The target was a DUF309 domain-containing protein from Sulfurospirillum.

Target sequence: MKKNIEEFSTLLVKDEFVEAHEVLEDLWREWKNTPIKRDESFILKGLINGATALALDKLKREEASKQVWATFLKYEPLIETITSQYTPLYKKAQKLLHVKVANTKIKS

Starting minibinder sequence: QELLERIERAARELRALIEEMEEARENDDDDDDDEEEELADDIQLAIAKAIIYLALLGGGDETDALYQLFEELYAEFKKKIEEAKQ

Co-folded model of the target and the binder:
Amino acid sequence: MKKNIEEFSTLLVKDEFVEAHEVLEDLWREWKNTPIKRDESFILKGLINGATALALDKLKREEASKQVWATFLKYEPLIETITSQYTPLYKKAQKLLHVKVANTKIKS
Amino acid sequence: QELLERIERAARELRALIEEMEEARENDDDDDDDEEEELADDIQLAIAKAIIYLALLGGGDETDALYQLFEELYAEFKKKIEEAKQ
């Protein structure tokens, strides 16, 4: 679990956005179906959508990219409102997503 | 091959999510939970993943047919969402 969240940020640094969105999907599906983890799973959902948006932009799919980026923005505040042992990892991933999006057309 | 399997899985997931959303809307369980919104987000993500994998395949007649299928499913999804708001 901690390993997958760390890997997500590592892949973002390398601009491997397709791989990044994939490393969190199994964890997200597990947590969304686990009652005590369900609320926190929305943080993972947001991060997955952020990486997917970057992948779509790299593939020049601007419409789809903007739609899923909006989903990341929708769930992004949960990083601050949900208490988690993984909060530092979520904040690192959040910052990386914003660094990467600054060079895309998503922010136009 | 493996990309085609991922695309087919994404299409099955998309259809299942749309059916689940229709079932949720027919129930009287309207407790202001975000279940319908959650399903809409998941449908949008499934379509986005399919677009990624189709782009990685590089195109062709089979790829074009799959694009058409996903565009039609997405249009139907958006139409149902707009109808639900009225």

All structures and binding effects described here were computed rather than measured.

## Round 1

Compared with the starting design, the binder carrying D to Y at position 41, I to E at 51 and I to W at 52 showed a large loss of predicted affinity. It could not be placed reliably on the target, so only the old contacts offered clues. All three positions lay on the binder's second helix. D41 had formed salt bridges with target K45 and K74, while the isoleucines had covered a mostly hydrophobic patch including target V18, L56 and L59. Lost charge pairing, a new charge beside leucine or excess bulk could each have hurt.

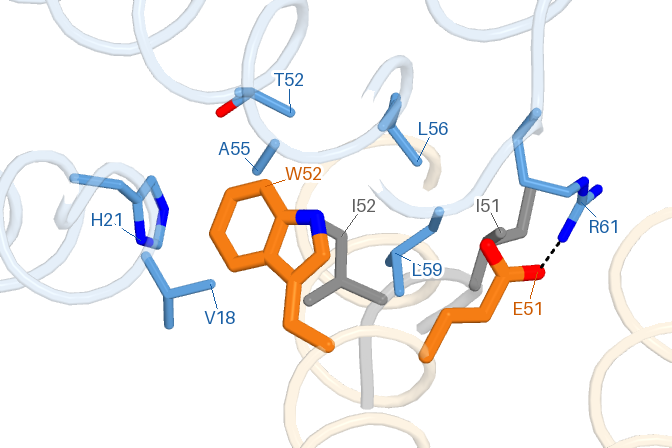
Binder I to W at 52 and I to E at 51 near target V18, L56, L59 and R61, with old side chains gray, new ones orange and target residues blue. Each close-up shows one of several predicted models, with close polar atoms joined by dashes; a bond that most other predictions lack is treated as absent in the text.

## Round 2

The mutant with D to E at position 41, A to G at 48 and G to P at 59 was expected to bind more tightly than the starting design. E41 kept both salt bridges and a hydrogen bond to target Y75, and now also lay against target K74 and Y75. Its extra methylene plausibly improved its reach. G48 only grazed the target, and P59, in a loop, made no lasting contact. Nearby, binder L45 and I52 gained contacts, while binder Y67 lost target R61. All three substitutions were carried forward.

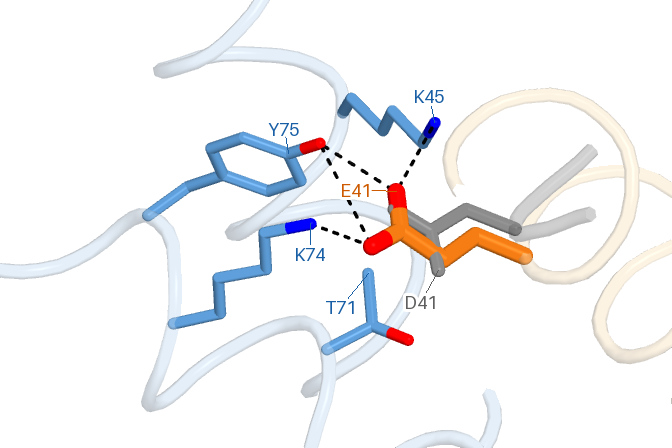
Binder D to E at 41, with target K45, T71, K74 and Y75.

## Round 3

Next came R to E at position 6, E to Q at 41 and Y to A at 53. Predicted affinity fell far below that of the best design so far, and no dependable complex emerged. Binder R6, on the first helix, had paired with target E22, so glutamate risked repulsion. Glutamine lacked the charge that suited the target's lysines, and alanine could not reproduce binder Y53's hydrogen bonds to target H21 and E22.

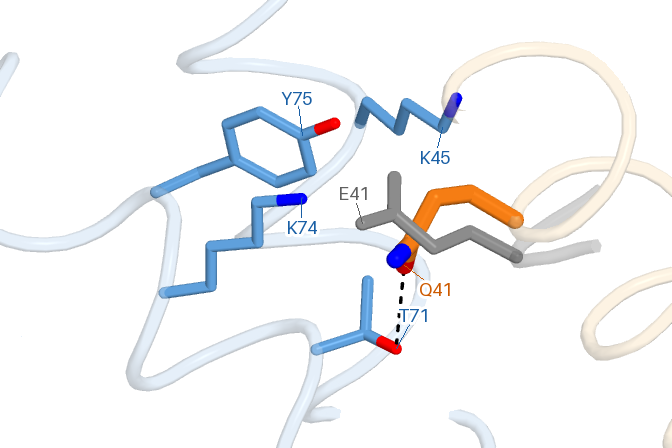
Binder E to Q at 41, with target K45, T71, K74 and Y75.

## Round 4

Introduced together, Q to M at position 44 and Y to F at 53 were a setback for predicted binding. Binder M44 made fuller contact with target Q67 than glutamine had. F53 rested against target E22 but, lacking a hydroxyl, lost the hydrogen bonds to H21 and E22. That loss was the likelier cause, although it was not tested alone.

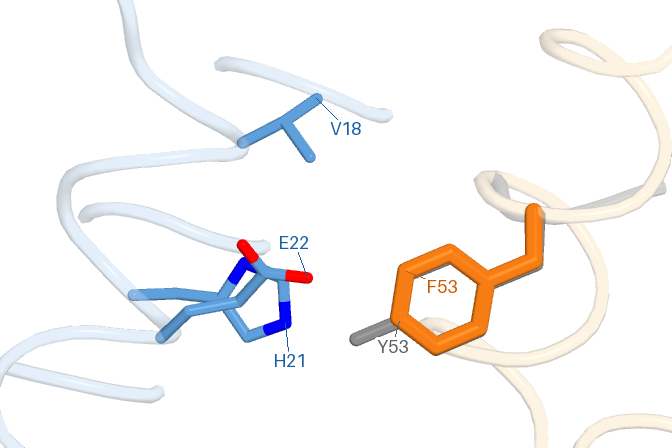
Binder Y to F at 53, with target V18, H21 and E22.

## Round 5

Against the best design so far, the binder carrying R to K at position 6 and K to V at 49 gained predicted affinity. Binder K6 preserved the salt bridge to target E22. The old K49, on the second helix, had paired with target E25 but also sat close to the positive R29. Valine gave up both interactions and kept contact with target H21, so relief from repulsion may have outweighed the lost bridge. Both substitutions were kept.

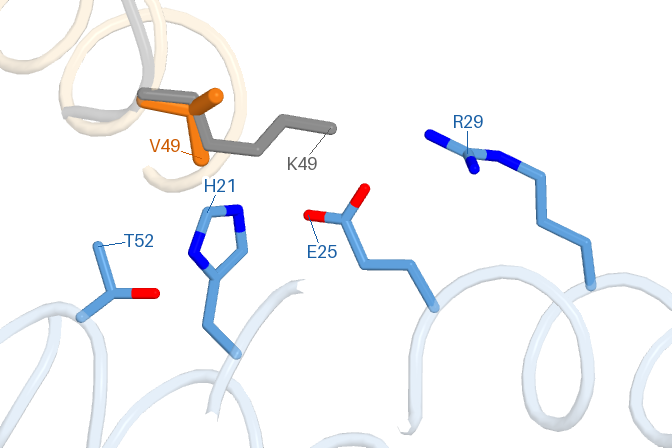
Binder K to V at 49, with target H21, E25, R29 and T52.

## Round 6

The mutant with E to L at position 37 and L to V at 56 was expected to bind more weakly than the best design so far. Leucine could not replace binder E37's salt bridge to target K74, and the shorter V56 lost a marginal contact with target V18. Binder L45 also left target W28. Any of these losses could have contributed.

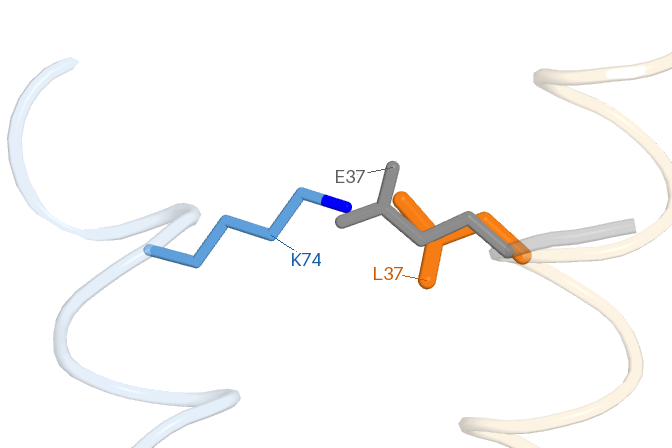
Binder E to L at 37, with target K74.

## Round 7

This round tried K to F at position 6 and A to H at 55. Predicted affinity worsened. Binder H55, late in the second helix, kept contact with target L59 and added a hydrogen bond to R61, but F6 lost the salt bridge to target E22. Either that bridge was worth more than the new bond, or histidine's bulk carried its own cost.

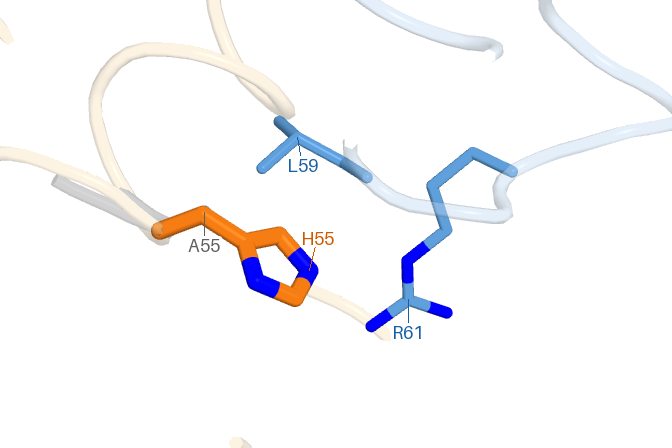
Binder A to H at 55, with target L59 and R61.

## Round 8

In this binder, L to V at position 45 and A to F at 55 were a major setback for predicted binding. Binder L45 had reached target W28, I48, N49 and T52, whereas valine reached only the last two, probably leaving hydrophobic surface poorly covered. F55 touched only target L59, as alanine had, so its larger ring found no new partner.

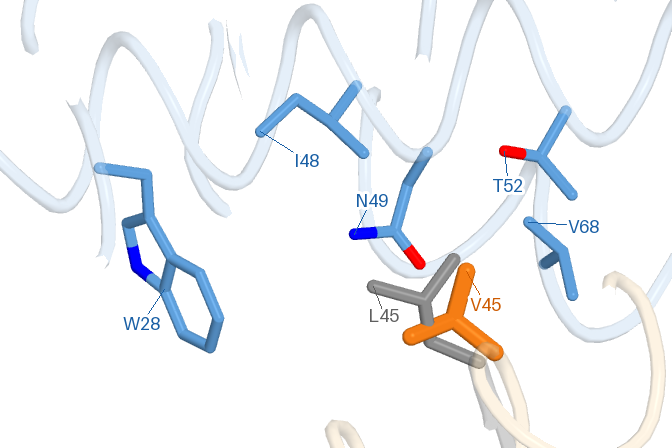
Binder L to V at 45, with target W28, I48, N49 and T52.

## Round 9

Relative to the best design so far, the binder with G to P at position 58 and K to Q at 80 showed higher predicted affinity. Neither the loop position 58 nor position 80, on the third helix, engaged the target before or after, so contacts did not explain the gain. Proline restricts the backbone and may have steadied the loop. Both substitutions were carried forward.

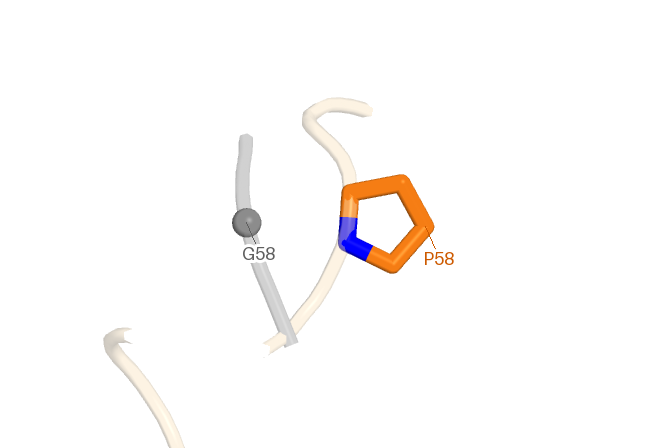
Binder G to P at 58, with no target residue close enough to draw.

## Round 10

The mutant with Q to M at position 1 and Q to R at 44 was expected to bind more strongly than the best design so far. The binder's first residue stayed clear of the target. Q44 had only brushed target Q67 and V68, whereas the longer arginine settled against Q67. Methionine had made that contact too, in a design that lost ground, so it was an incomplete explanation. Both substitutions were kept.

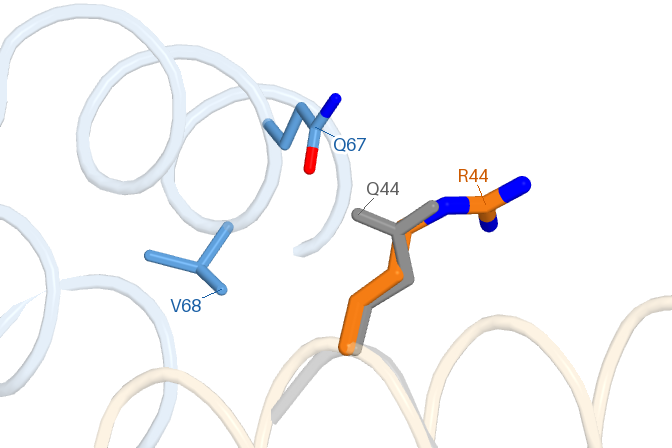
Binder Q to R at 44, with target Q67 and V68.

## Round 11

Next were E to Y at position 38 and Y to S at 53. Predicted affinity dropped sharply. Binder Y38, on the second helix, still met target F42 but lost the salt bridge to R38 and a backbone hydrogen bond with K45. Serine at 53 no longer engaged target E22, suggesting that a hydroxyl there needed tyrosine's length to be useful.

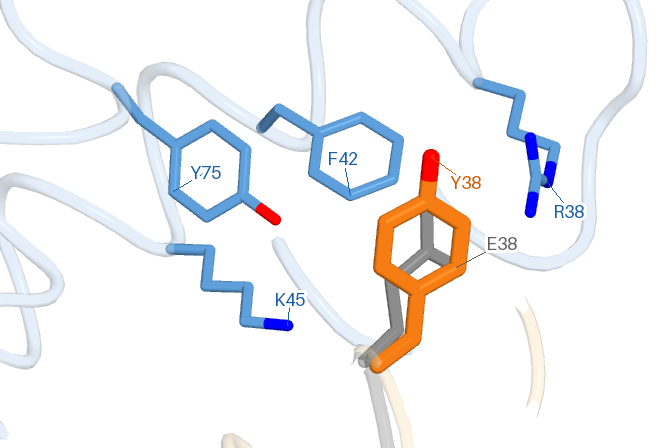
Binder E to Y at 38, with target R38, F42, K45 and Y75.

## Round 12

Together, E to I at position 36 and G to S at 60 were roughly neutral for predicted binding. Neither binder position, one in the second helix and one in a loop, held on to the target in either form. Binder Y53 picked up contact with target H21 without evident benefit, and the substitutions were not adopted.

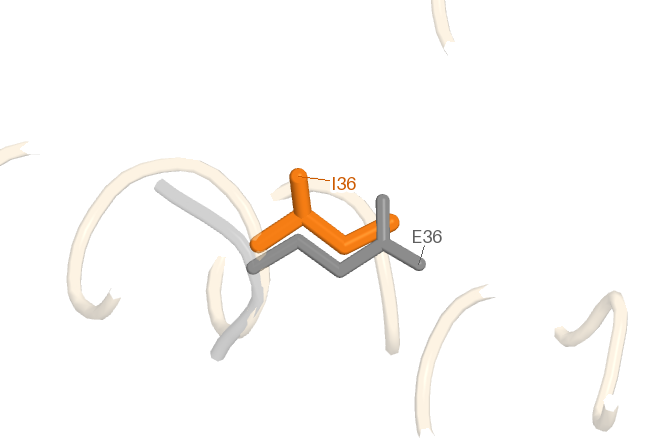
Binder E to I at 36, with no target residue close enough to draw.

## Round 13

Compared with the best design so far, the binder carrying D to Y at position 42, R to A at 44 and L to N at 45 lost much of its predicted affinity. Its placement on the target was too uncertain to read. Tyrosine removed the charge that had paired binder D42 with target K32 and K45, and alanine removed the long side chain beside target Q67. Asparagine was probably too polar to replace leucine against target W28 and I48.

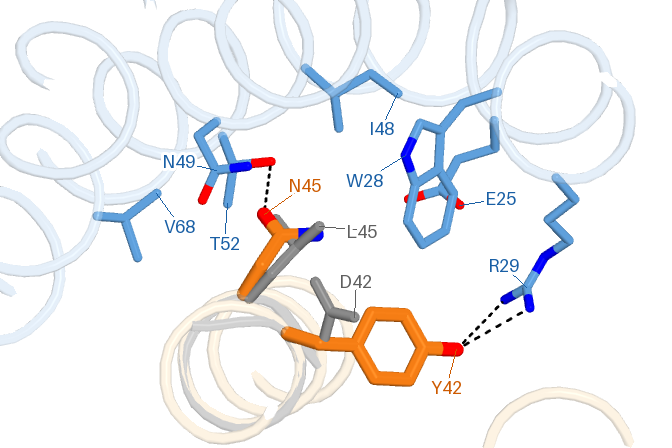
Binder L to N at 45 and D to Y at 42, with target residues including W28, I48, N49 and T52.

## Round 14

The mutant with E to H at position 13 and L to T at 57 was expected to bind less tightly than the best design so far. Binder E13, on the first helix, had formed a salt bridge with target R29, which the mostly uncharged histidine only skimmed. Loop position 57 had no persistent target contact either way, making the lost bridge the more visible explanation.

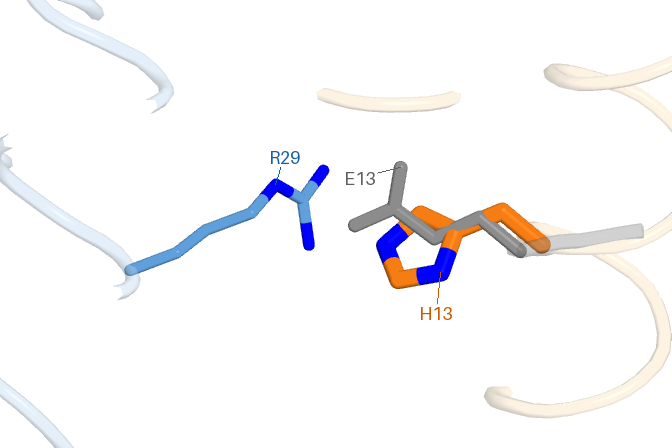
Binder E to H at 13, with target R29.

## Round 15

This round tried V to H at position 49 and I to N at 51. Predicted affinity declined. Binder H49 added hydrogen bonds to target H21, E25 and T52, while N51 gained one to R61 but lost contact with L56. Polar groups must shed water to form such bonds, so these may not have repaid the lost hydrophobic contact.

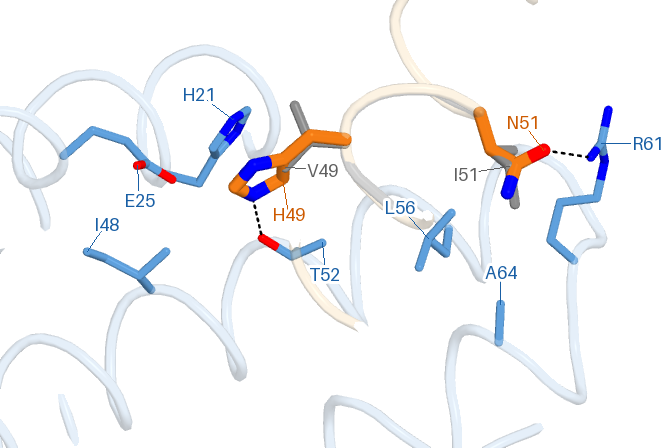
Binder V to H at 49 and I to N at 51, with target H21, E25, T52, L56 and R61.

## Round 16

Combined, E to H at position 13 and E to D at 41 set predicted binding back. Binder H13 again lost the bridge to target R29. The shorter D41 kept target T71 and K74 but lost K45 and Y75, and binder L45 left target W28. This fitted the idea that glutamate's reach helped, though the cost of aspartate could not be separated from that of histidine.

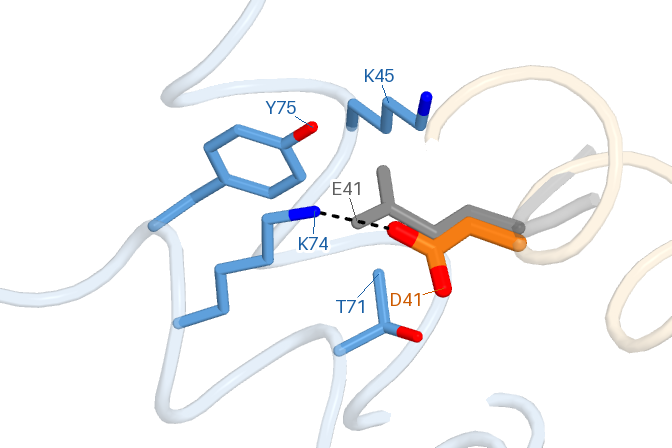
Binder E to D at 41, with target K45, T71, K74 and Y75.

## Round 17

Against the best design so far, the binder with E to M at position 13, E to F at 41 and L to F at 45 showed a steep loss of predicted affinity. Binder M13 lost target R29. F41 lay against target A70, T71 and K74 without either salt bridge, and F45 missed target W28. Binder D42 also lost target W28 and K32, suggesting that the rings disturbed the fit of the second helix.

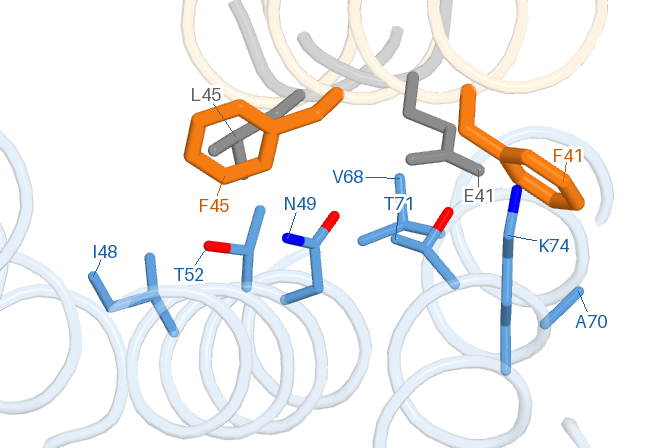
Binder L to F at 45 and E to F at 41, with target I48, N49, T52, A70, T71 and K74.

## Round 18

The mutant with E to H at position 13 and R to Y at 44 was expected to bind more weakly than the best design so far. Binder Y44 met target Q67 as arginine had, while H13 made no stable contact. Every design carrying H13 had lost ground, which pointed to the missing bridge with target R29, although a second substitution always accompanied it.

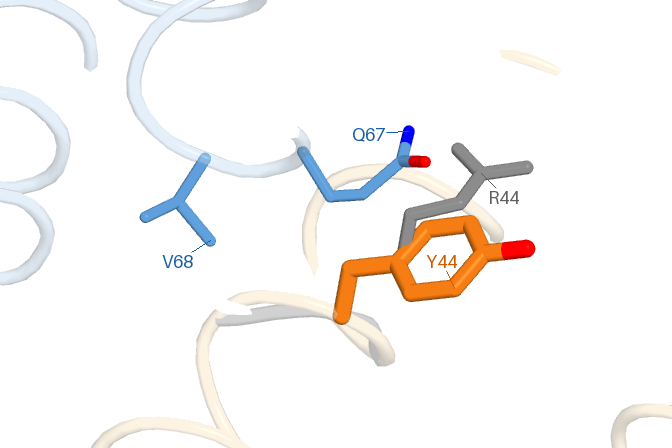
Binder R to Y at 44, with target Q67 and V68.

## Round 19

Next came D to E at position 42 and Y to D at 74. Predicted affinity held about steady. Binder E42 kept target W28 and the salt bridge to K32, although both it and binder E38 lost their bonds to target K45. On the third helix, D74 gave up only a faint contact with target Q67. Keeping an acid at 42 apparently preserved enough, but the substitutions were not adopted.

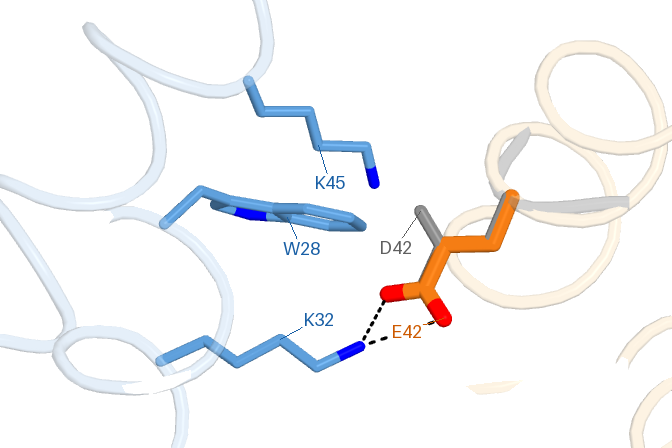
Binder D to E at 42, with target W28, K32 and K45.

## The best design and what the predictions favored

The best design overall came from round 10 and combined the substitutions from rounds 2, 5, 9 and 10. It had a confidently modelled interface and far better predicted binding than the start.

Final sequence: MELLEKIERAARELRALIEEMEEARENDDDDDDDEEEELAEDIRLAIGVAIIYLALLPPGDETDALYQLFEELYAEFKKQIEEAKQ

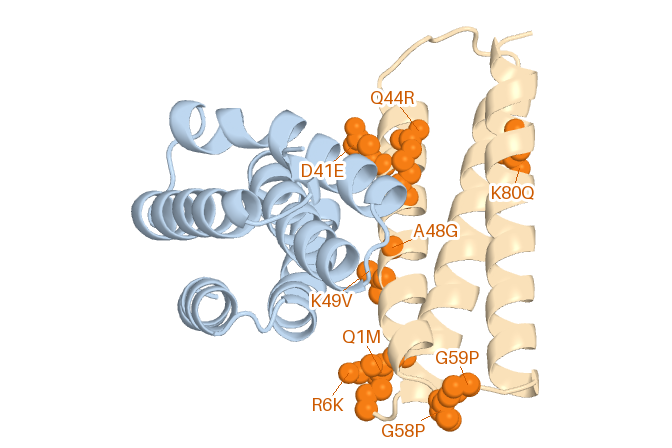
The whole final complex, with the target pale blue, the binder pale orange and side chains that differ from the start shown as orange spheres.

Because substitutions always came in groups, each positional preference remained an inference. The binder's second helix carried most of the interface. At one end, the predictions favored acids facing the target's positive residues: glutamate at 38 for R38, glutamate at 41 for K45 and K74, and aspartate or glutamate at 42 for K32. Further along, they favored aliphatic side chains: leucine at 45 against target W28 and I48, valine at 49 against H21, and isoleucines at 51 and 52 over the patch around L56 and L59, with a small alanine at 55.

Around this core, they favored tyrosine at 53 and a positive residue at 6, both meeting target E22, glutamate at 13 for target R29, and arginine at 44 beside target Q67. Prolines at binder positions 58 and 59 accompanied gains without engaging the target. The predictions argued against removing the charges at 6, 13, 38, 41 and 42, resizing the leucine at 45, putting rings at 41, 52 or 55, and trading the hydrophobic residues at 45, 49 and 51 for polar ones, even where that added hydrogen bonds.